Substitutions in a minibinder against a GIY-YIG domain protein

The target is a GIY-YIG catalytic domain-containing protein from unclassified Rhodobacterales.

Target sequence: MLYIGMTTAGLTSRNHFLHQSSGFSTLRRSLGSILKTELNLVAVPRSAGSERSHFKFLPDGEQRLTNWMKTHLSYAAVPVASGSRGIEDDLILDHRPPLNLVGWKNPQARFIKSMRALCR

Starting binder: MKLSEYFKKAKKETGLPELIVIYPRSKNSPLPDFLGNLSIEEQEKEFDKVFKKVVEYLKKEGFEDEGELELFPPSASKPLN

Modelled complex:
């Protein structure tokens, strides 16, 4: 189990991280940073924020990352009630997903953040 | 509301909260070793734990348990789409 998140955006947005640039998805930035050399990705600023903490890849690189994710990853969407606060936090603690850099003491978080720093 | 009714409703509606779980399509995926290499059977056991936790939370919210529920079939082993 690589990543656990929550959404309220409905059917078409359950896989929104396949339709957004990495500038709007921490998951894509982390994956892209890890796969930068394998996919020959070139990072550029998102242009917003000026802090350079957010980046995206060139358009061809974003497409290669999307295709990689479609080929090698799967997802499940599990409905919860609006009053089910804390379930995401509990599941992150229980399952310790390596791509959740927050919510548990992830031993890989420093490494993944260092890979993202190379893209700034 | 019964749990089965809620899950049927959730399949049809937008705006309802959902957990998204992302995992490797297979153990042969070209992932770095530190991201794990769970077998399909191990991943199915992990999903069972997620589903049981969701049911536990829904019961706390007042949804009725009807006995064994049909699992919401995960998109396990399918590519992201």
């Amino acid at each position: 189990m690589l990543y656990i998140g929550m959404t309220t955006a409905g059917l078409t947005s359950r896989n929104h991280f396949l339709h957004q640039s990495s500038g709007f998805s921490t998951l894509r930035r982390s994956l892209g940073s890890i796969l930068k050399t394998e996919l020959n990705l070139v990072a550029v600023p998102r242009s917003a924020g000026s802090e350079r903490s957010h980046f995206k890849f060139l358009p061809d690189g974003e497409q290669r990352l999307t295709n990689w994710m479609k080929t090698h990853l799967s997802y499940a969407a599990v409905p919860v009630a609006s009053g089910s606060r804390g379930i995401e936090d509990d599941l992150i603690l229980d399952h310790r997903p390596p791509l959740n850099l927050v919510g548990w003491k992830n031993p890989q978080a420093r490494f993944i953040k260092s890979m993202r720093a190379l893209c700034r | 509301m019964k749990l089965s009714e809620y899950f049927k409703k959730a399949k049809k509606e937008t705006g309802l909260p959902e957990l998204i779980v992302i995992y490797p399509r297979s153990k042969n995926s070209p992932l770095p070793d530190f991201l794990g290499n769970l077998s399909i059977e191990e991943q199915e056991k992990e999903f069972d734990k997620v589903f049981k936790k969701v049911v536990e939370y829904l019961k706390k919210e007042g949804f009725e348990d009807e006995g064994e529920l049909e699992l919401f079939p995960p998109s396990a082993s399918k590519p992201l789409n």

All structures and binding effects here are computed, and none is measured experimentally.

1. Changing isoleucine 22 to valine in the binder's strand and asparagine 81 to methionine at its C-terminus leaves predicted binding about the same. The shorter Val22 loses contact with target Phe17 but keeps its backbone hydrogen bonds to Leu2 and Tyr3, which may be why it is tolerated. Either residue at 81 only grazes the target. The starting design remains the parent.

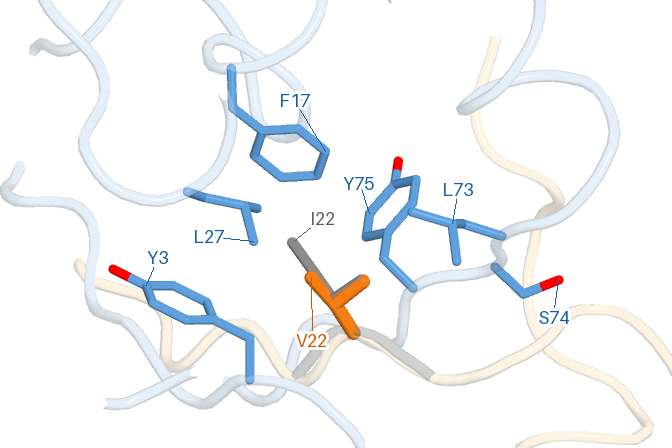
Isoleucine 22 to valine near target Tyr3, Phe17 and Leu73, with the old side chain gray, the new one orange and target residues blue. Only one of the repeated predictions is pictured each time, with dashes for its possible hydrogen bonds; the discussion ignores those that don't recur across predictions.

2. Tyrosine 6 to phenylalanine in the first helix, with threonine 14 to aspartate and serine 77 to asparagine in loops, gives a predicted gain. Tyr6 touches target Val80 and hydrogen-bonds to its backbone; Phe6 gives up that bond and lies across Pro79, Val80 and Ala81, a nonpolar patch that plausibly suits a plain ring. Residue 14 loses contact with target Gly10, and residue 77 stays peripheral. No substitution is isolated, and all three pass into the new parent.

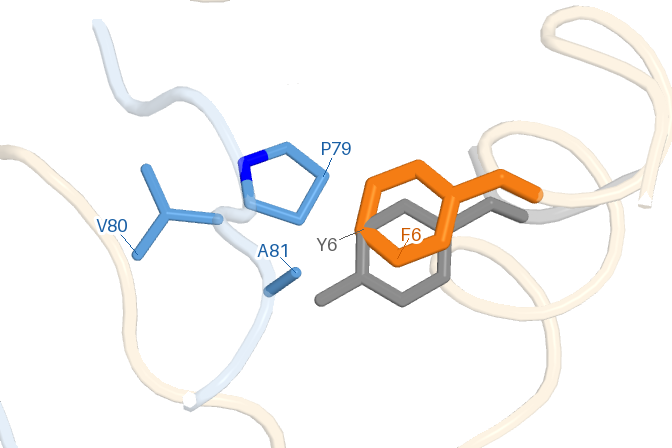
Tyrosine 6 to phenylalanine beside target Pro79, Val80 and Ala81.

3. Three loop substitutions, arginine 25 to serine, leucine 31 to tyrosine and glutamate 66 to aspartate, make little predicted difference. Ser25 keeps the backbone bond to target His72, trading packing against Leu73 for hydrogen bonds to its backbone and to Ser74. Tyr31 stays on target Trp68 and exchanges Leu2 for Leu35 and Glu38. Residue 66 has no lasting contact. The exchanges may balance, and the parent stands.

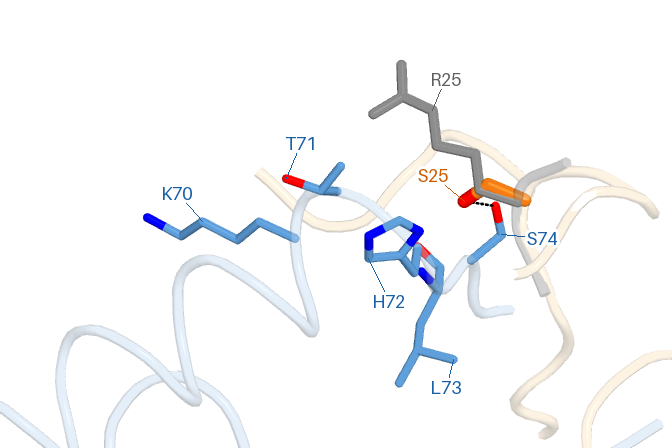
Arginine 25 to serine beside target His72, Leu73 and Ser74.

4. With glutamate 18 to leucine in the strand and glutamate 46 to threonine in the second helix, the mutant is predicted to bind more weakly. Leu18 finds nonpolar contacts, including target Leu11 and Pro79, but cannot keep the salt bridge to Arg14. Thr46 touches target Met1 and loses the hydrogen bond to His95. The added packing apparently does not repay the lost polar contacts, and neither substitution is kept.

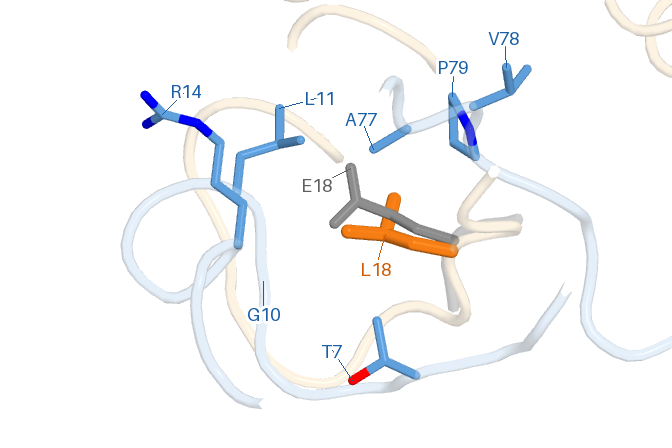
Glutamate 18 to leucine among target Thr7, Leu11, Arg14 and Pro79.

5. Tyrosine 23 to valine in the strand, paired with serine 75 to valine in the C-terminal loop, is computed to be unfavorable. Val23 retains the backbone bond to target Ser74 but no longer reaches Tyr75, and the binder's nearby Ser29 and Pro30 lose their hold on His72. Val75 gains a contact with target Ala77, which seems too little compensation. The parent is retained.

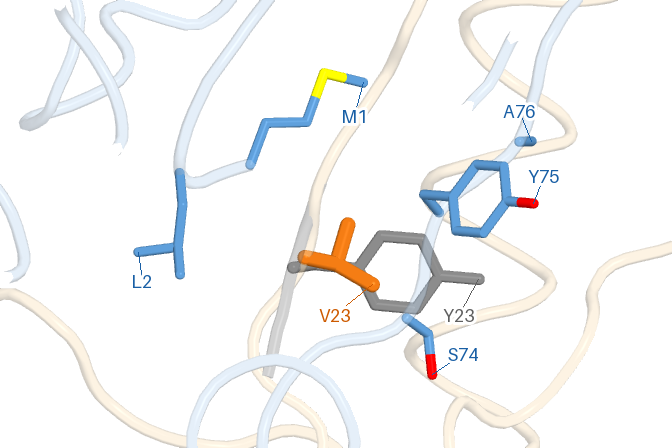
Tyrosine 23 to valine near target Met1, Ser74 and Tyr75.

6. Combining aspartate 14 to alanine, glutamate 46 to tryptophan and phenylalanine 63 to leucine produces a large predicted loss. Trp46 rests against target Met1 and His95 without the glutamate's hydrogen bond, echoing Thr46. In the loops, Ala14 only brushes the target and Leu63 loses a faint contact with target Ala81. These modest differences do not explain so large a loss. The mutant is dropped.

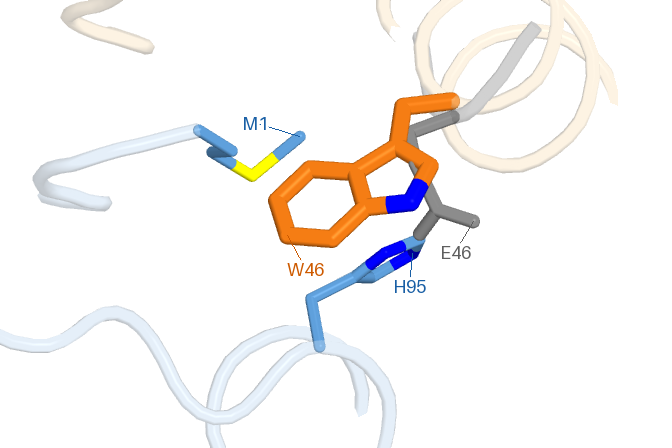
Glutamate 46 to tryptophan beside target Met1 and His95.

7. The next mutant carries isoleucine 20 to methionine, isoleucine 22 to valine and tyrosine 57 to leucine, and it underperforms in silico. Both strand residues keep their contacts, and Met20 adds target Phe17. On the second helix, Leu57 retains only target Ile87, losing the tyrosine's packing on Ser84 and Gly86 and its hydrogen bond to Asp90. Since Val22 is tolerated in mutant 1, suspicion falls on Leu57 or Met20. The parent stays.

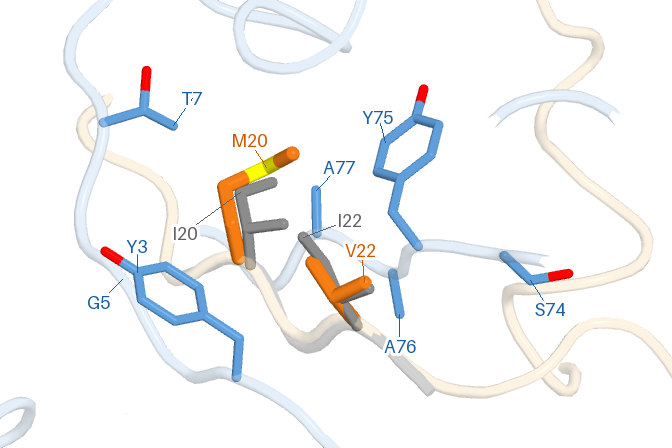
Isoleucine 20 to methionine and isoleucine 22 to valine near target Tyr3, Gly5, Thr7 and Tyr75.

8. For isoleucine 20 to methionine, arginine 25 to tryptophan and lysine 53 to isoleucine, the predicted effect is strongly negative. Met20 leaves target Thr7 for Tyr3, Gly5, His16 and Phe17, while Trp25 reproduces the arginine's contacts. On the second helix, Ile53 loses target Ile87 and the salt bridge to Asp94, and the binder's Tyr57 loses its bond to Asp90. Disengaging these two aspartates is a plausible cost. Nothing is carried forward.

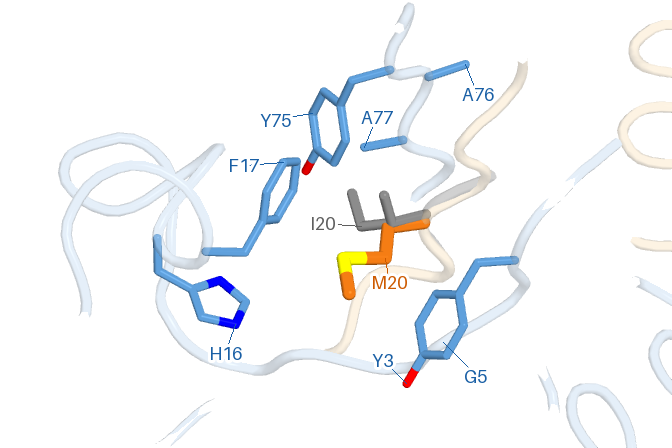
Isoleucine 20 to methionine among target Tyr3, His16, Phe17 and Tyr75.

9. Aspartate 14 to serine, together with phenylalanine 47 to tyrosine in the second helix, is computed to be roughly neutral. Tyr47 covers target Ala76 and Val78 just as the phenylalanine does, and its hydroxyl finds no target partner. Neither residue at 14 makes a stable contact, so the charge there appears dispensable. The parent is unchanged.

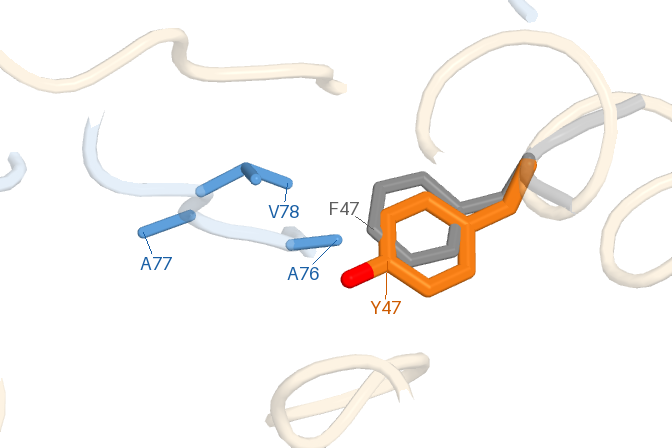
Phenylalanine 47 to tyrosine beside target Ala76, Ala77 and Val78.

10. With isoleucine 20 to glutamine and valine 21 to serine, both in the strand, the mutant is predicted to bind more tightly. Gln20 keeps the backbone bond to target Gly5 and the packing on Thr7 and Tyr75, and adds hydrogen bonds to Asn15 and the backbone of Arg14, which a hydrocarbon side chain cannot make. Ser21 holds on to target Met1 and Ala76 and also meets Ile4, as the binder's Leu19 now does. Either substitution may contribute, and this mutant becomes the parent.

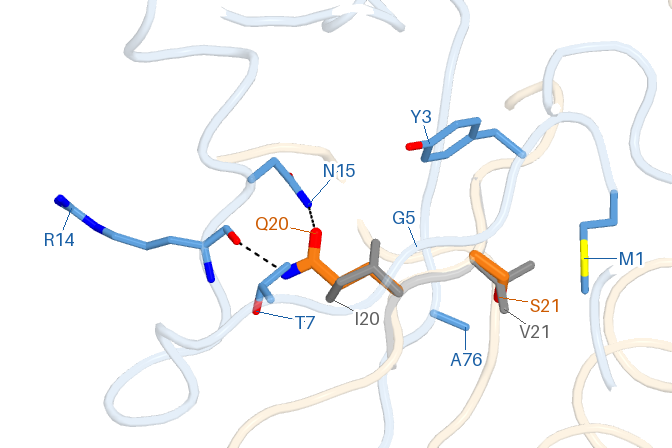
Isoleucine 20 to glutamine and valine 21 to serine near target Met1, Gly5, Thr7, Arg14, Asn15 and Ala76.

11. Two loop substitutions, leucine 35 to glutamine and proline 74 to alanine, bring a predicted loss. Leu35 sits against target Pro98 and Leu99, whereas Gln35 only skims the area, suggesting that an amide is a poor match for this nonpolar spot. Ala74 loses a marginal contact with target Ala77 and may also loosen its loop. Both are discarded.

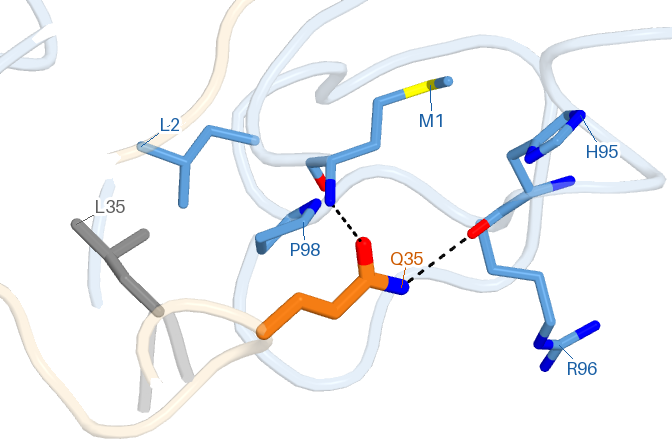
Leucine 35 to glutamine near target Leu2, His95 and Pro98, with the old binder laid onto the new pose.

12. Glutamine 20 to isoleucine, arginine 25 to asparagine and asparagine 81 to glutamine are together computed to be unfavorable. Restoring Ile20 removes the bonds to target Arg14 and Asn15. Asn25 moves a hydrogen bond from the backbone of target Lys70 to that of Thr71. In this parent, unlike the starting design, Asn81 hydrogen-bonds to target Ser13, Asn15, His19 and Tyr75, and the longer Gln81 loses all of these. Losing two polar anchors around Asn15 probably matters, and the parent stands.

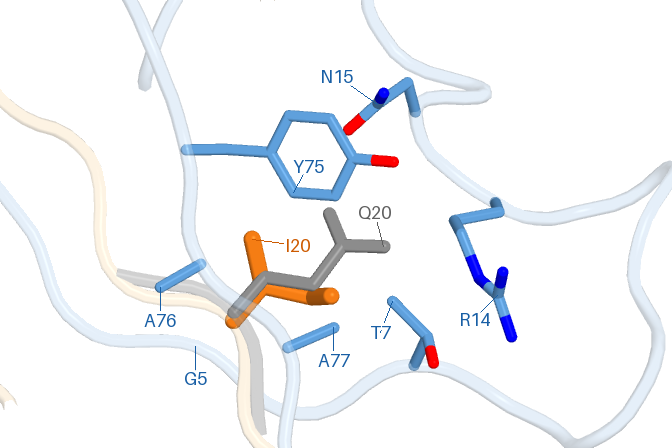
Glutamine 20 to isoleucine near target Thr7, Arg14, Asn15 and Tyr75.

13. A mutant with phenylalanine 7 to tyrosine, proline 17 to leucine and glutamate 18 to aspartate underperforms in silico. On the first helix, Tyr7 adds target Val78 to its contact with Pro79. Just before the strand, Leu17 matches the proline's contacts. Asp18 swaps a hydrogen bond to target Ser13 for a salt bridge to Arg14. The neighboring binder residue Leu19 loses target Val80, Ile87 and Glu88, so the cost may be indirect. The mutant is set aside.

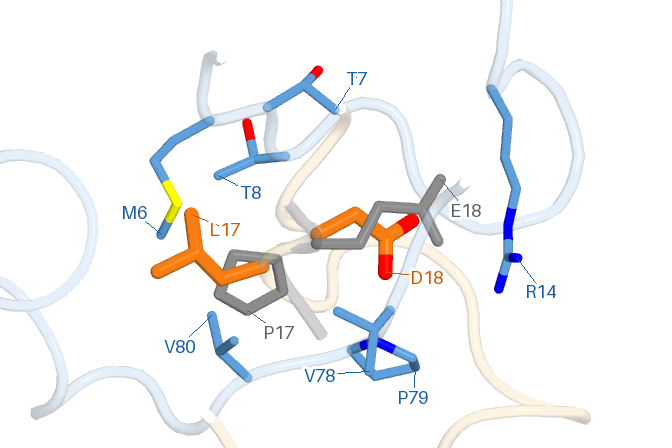
Proline 17 to leucine and glutamate 18 to aspartate near target Met6, Thr7, Arg14 and Val80.

14. Leucine 58 to glutamine, phenylalanine 63 to histidine and leucine 80 to phenylalanine are predicted to weaken binding greatly. Gln58, on the second helix, gains hydrogen bonds to the backbone of target Ala81 and Ser82, and His63 also bonds to Ser82. Near the C-terminus, Phe80 keeps most of the leucine's site but loses target Asn15 and Phe17. The ring may fit poorly, or the new polar residues may disturb the binder's own packing. None is adopted.

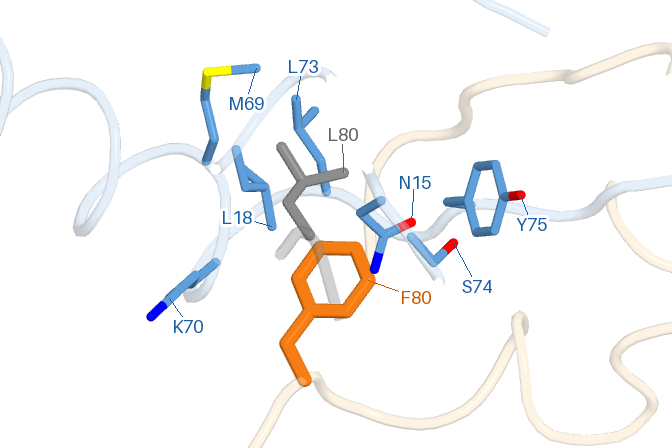
Leucine 80 to phenylalanine near target Leu18, Met69, Leu73 and Tyr75, with the old binder laid onto the new pose.

15. The predicted effect of phenylalanine 51 to leucine, valine 54 to isoleucine and asparagine 81 to aspartate is negative. Both second-helix residues keep their partners: target Val78 for Leu51, and Val78, Val80 and Ile87 for Ile54. Asp81 loses the terminal hydrogen bonds despite matching asparagine in size, perhaps because its side chain cannot donate one. The binder's Leu19 also loses target Val78 and Val80, leaving the cause uncertain. The parent is kept.

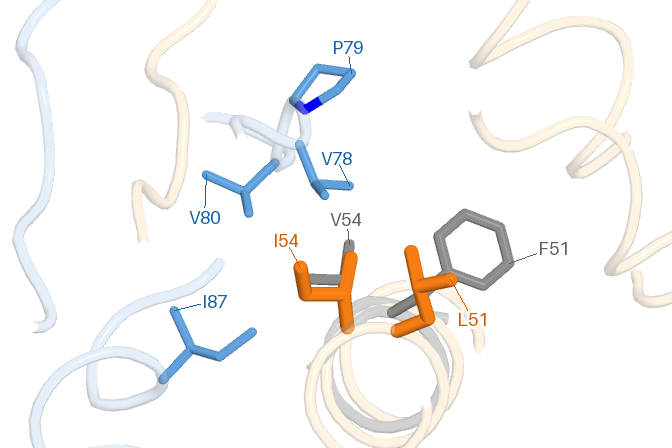
Phenylalanine 51 to leucine and valine 54 to isoleucine beside target Val78, Val80 and Ile87.

16. Proline 24 to asparagine, lysine 78 to valine and asparagine 81 to threonine cause a large predicted loss. The mutant cannot be placed reliably on the target, so its contacts are unknown. In the parent, Pro24 ends the strand against target Leu2, Lys78 lies along Tyr75 and bonds to its backbone, and Asn81 anchors the C-terminus. Disturbing strand and tail at once may be too much, and the mutant is dropped.

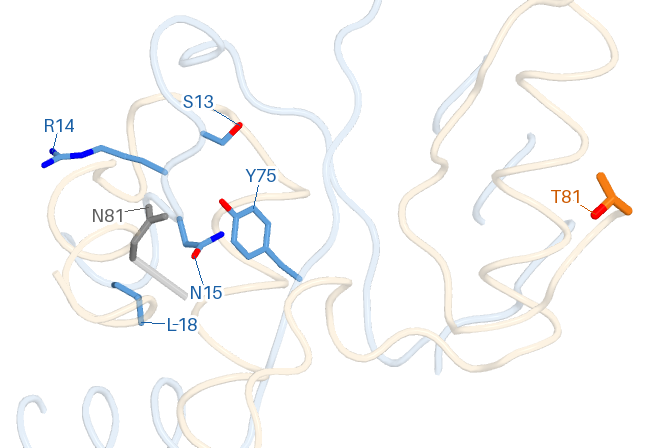
Asparagine 81 to threonine near target Ser13, Asn15 and Tyr75, with the mutant laid onto the parent's pose.

17. With arginine 25 to methionine, lysine 53 to valine and phenylalanine 63 to alanine, the mutant is predicted to bind far more weakly. Met25 stays on target His72 and Leu73 and adds Ser74, but loses the bond to the Lys70 backbone. Val53 keeps its packing without the salt bridge to target Asp94, and Ala63 no longer reaches Ala81. Every replacement at 53 or 63 accompanies a large loss, though never alone. The parent stays.

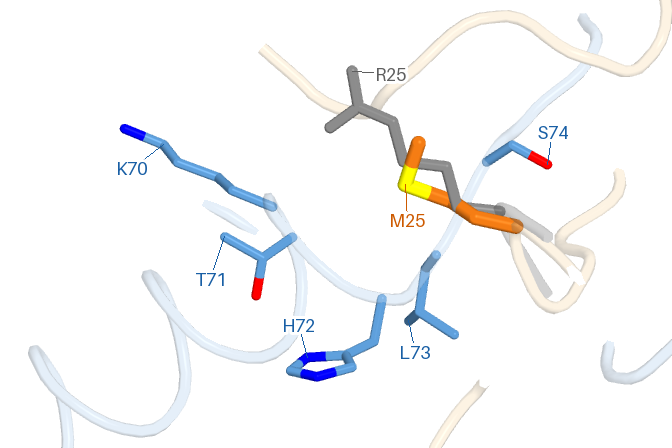
Arginine 25 to methionine near target Lys70, His72, Leu73 and Ser74.

18. Leucine 35 to methionine with leucine 80 to glutamate is computed to be unfavorable. Met35 keeps target Leu99 and exchanges Pro98 for Leu2. Glu80 touches only target Asn15, abandoning the site lined by Phe17, Leu18, Met69, Leu73 and Tyr75. A carboxylate is poorly suited to such hydrophobic surroundings, making it the likelier cause. Neither substitution is kept.

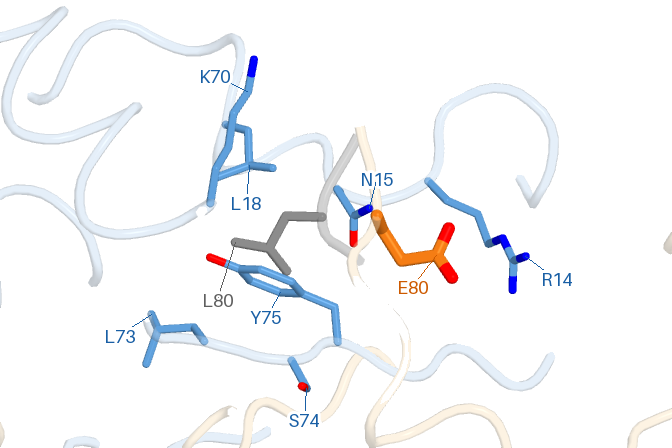
Leucine 80 to glutamate near target Asn15, Leu18, Leu73 and Tyr75.

The best design overall is mutant 10, which outperforms the starting binder in silico and has a confidently predicted interface. It carries Phe6, Asp14 and Asn77 from mutant 2, plus Gln20 and Ser21.

Final binder: MKLSEFFKKAKKEDGLPELQSIYPRSKNSPLPDFLGNLSIEEQEKEFDKVFKKVVEYLKKEGFEDEGELELFPPSANKPLN

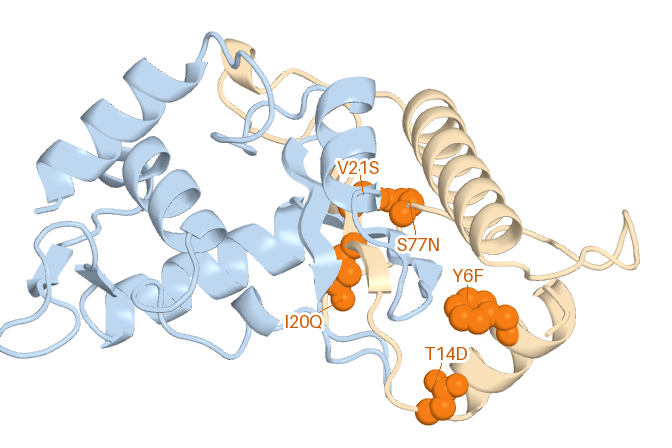
The whole final complex, with the target pale blue, the binder pale orange and side chains that differ from the start shown as orange spheres.

The predictions favor a binder whose strand, residues 18 to 24, pairs through its backbone with target Leu2 to Thr7 on one side and Ser74 to Val78 on the other. Along it they favor glutamate at 18, glutamine at 20 reaching target Arg14 and Asn15, a small serine at 21 and tyrosine at 23. Binder Leu19, never substituted, lies against target Ile4, Met6, Val78, Val80, Ile87 and Leu91.

Around the strand, the favored side chains are nonpolar where the target is: Phe6 over target Pro79 to Ala81, Leu35 against Pro98 and Leu99, and Leu80 beside Phe17, Leu18 and Met69. Polar anchors complete the interface: binder Glu46 near target Met1 and His95, Lys53 at Asp94, Tyr57 at Asp90 and, once Gln20 and Ser21 are present, Asn81 at Asn15 and Tyr75. Binder Phe63 is also worth keeping, although its small contact does not explain why.

The predictions disfavor trading those anchors for hydrophobic packing, putting glutamine at 35, and putting a charge or an aromatic ring at 80. Serine at 14, valine at 22, serine at 25 and tyrosine at 47 appear tolerated in earlier parents. Every mutant combines substitutions, so each preference for a single position remains an inference.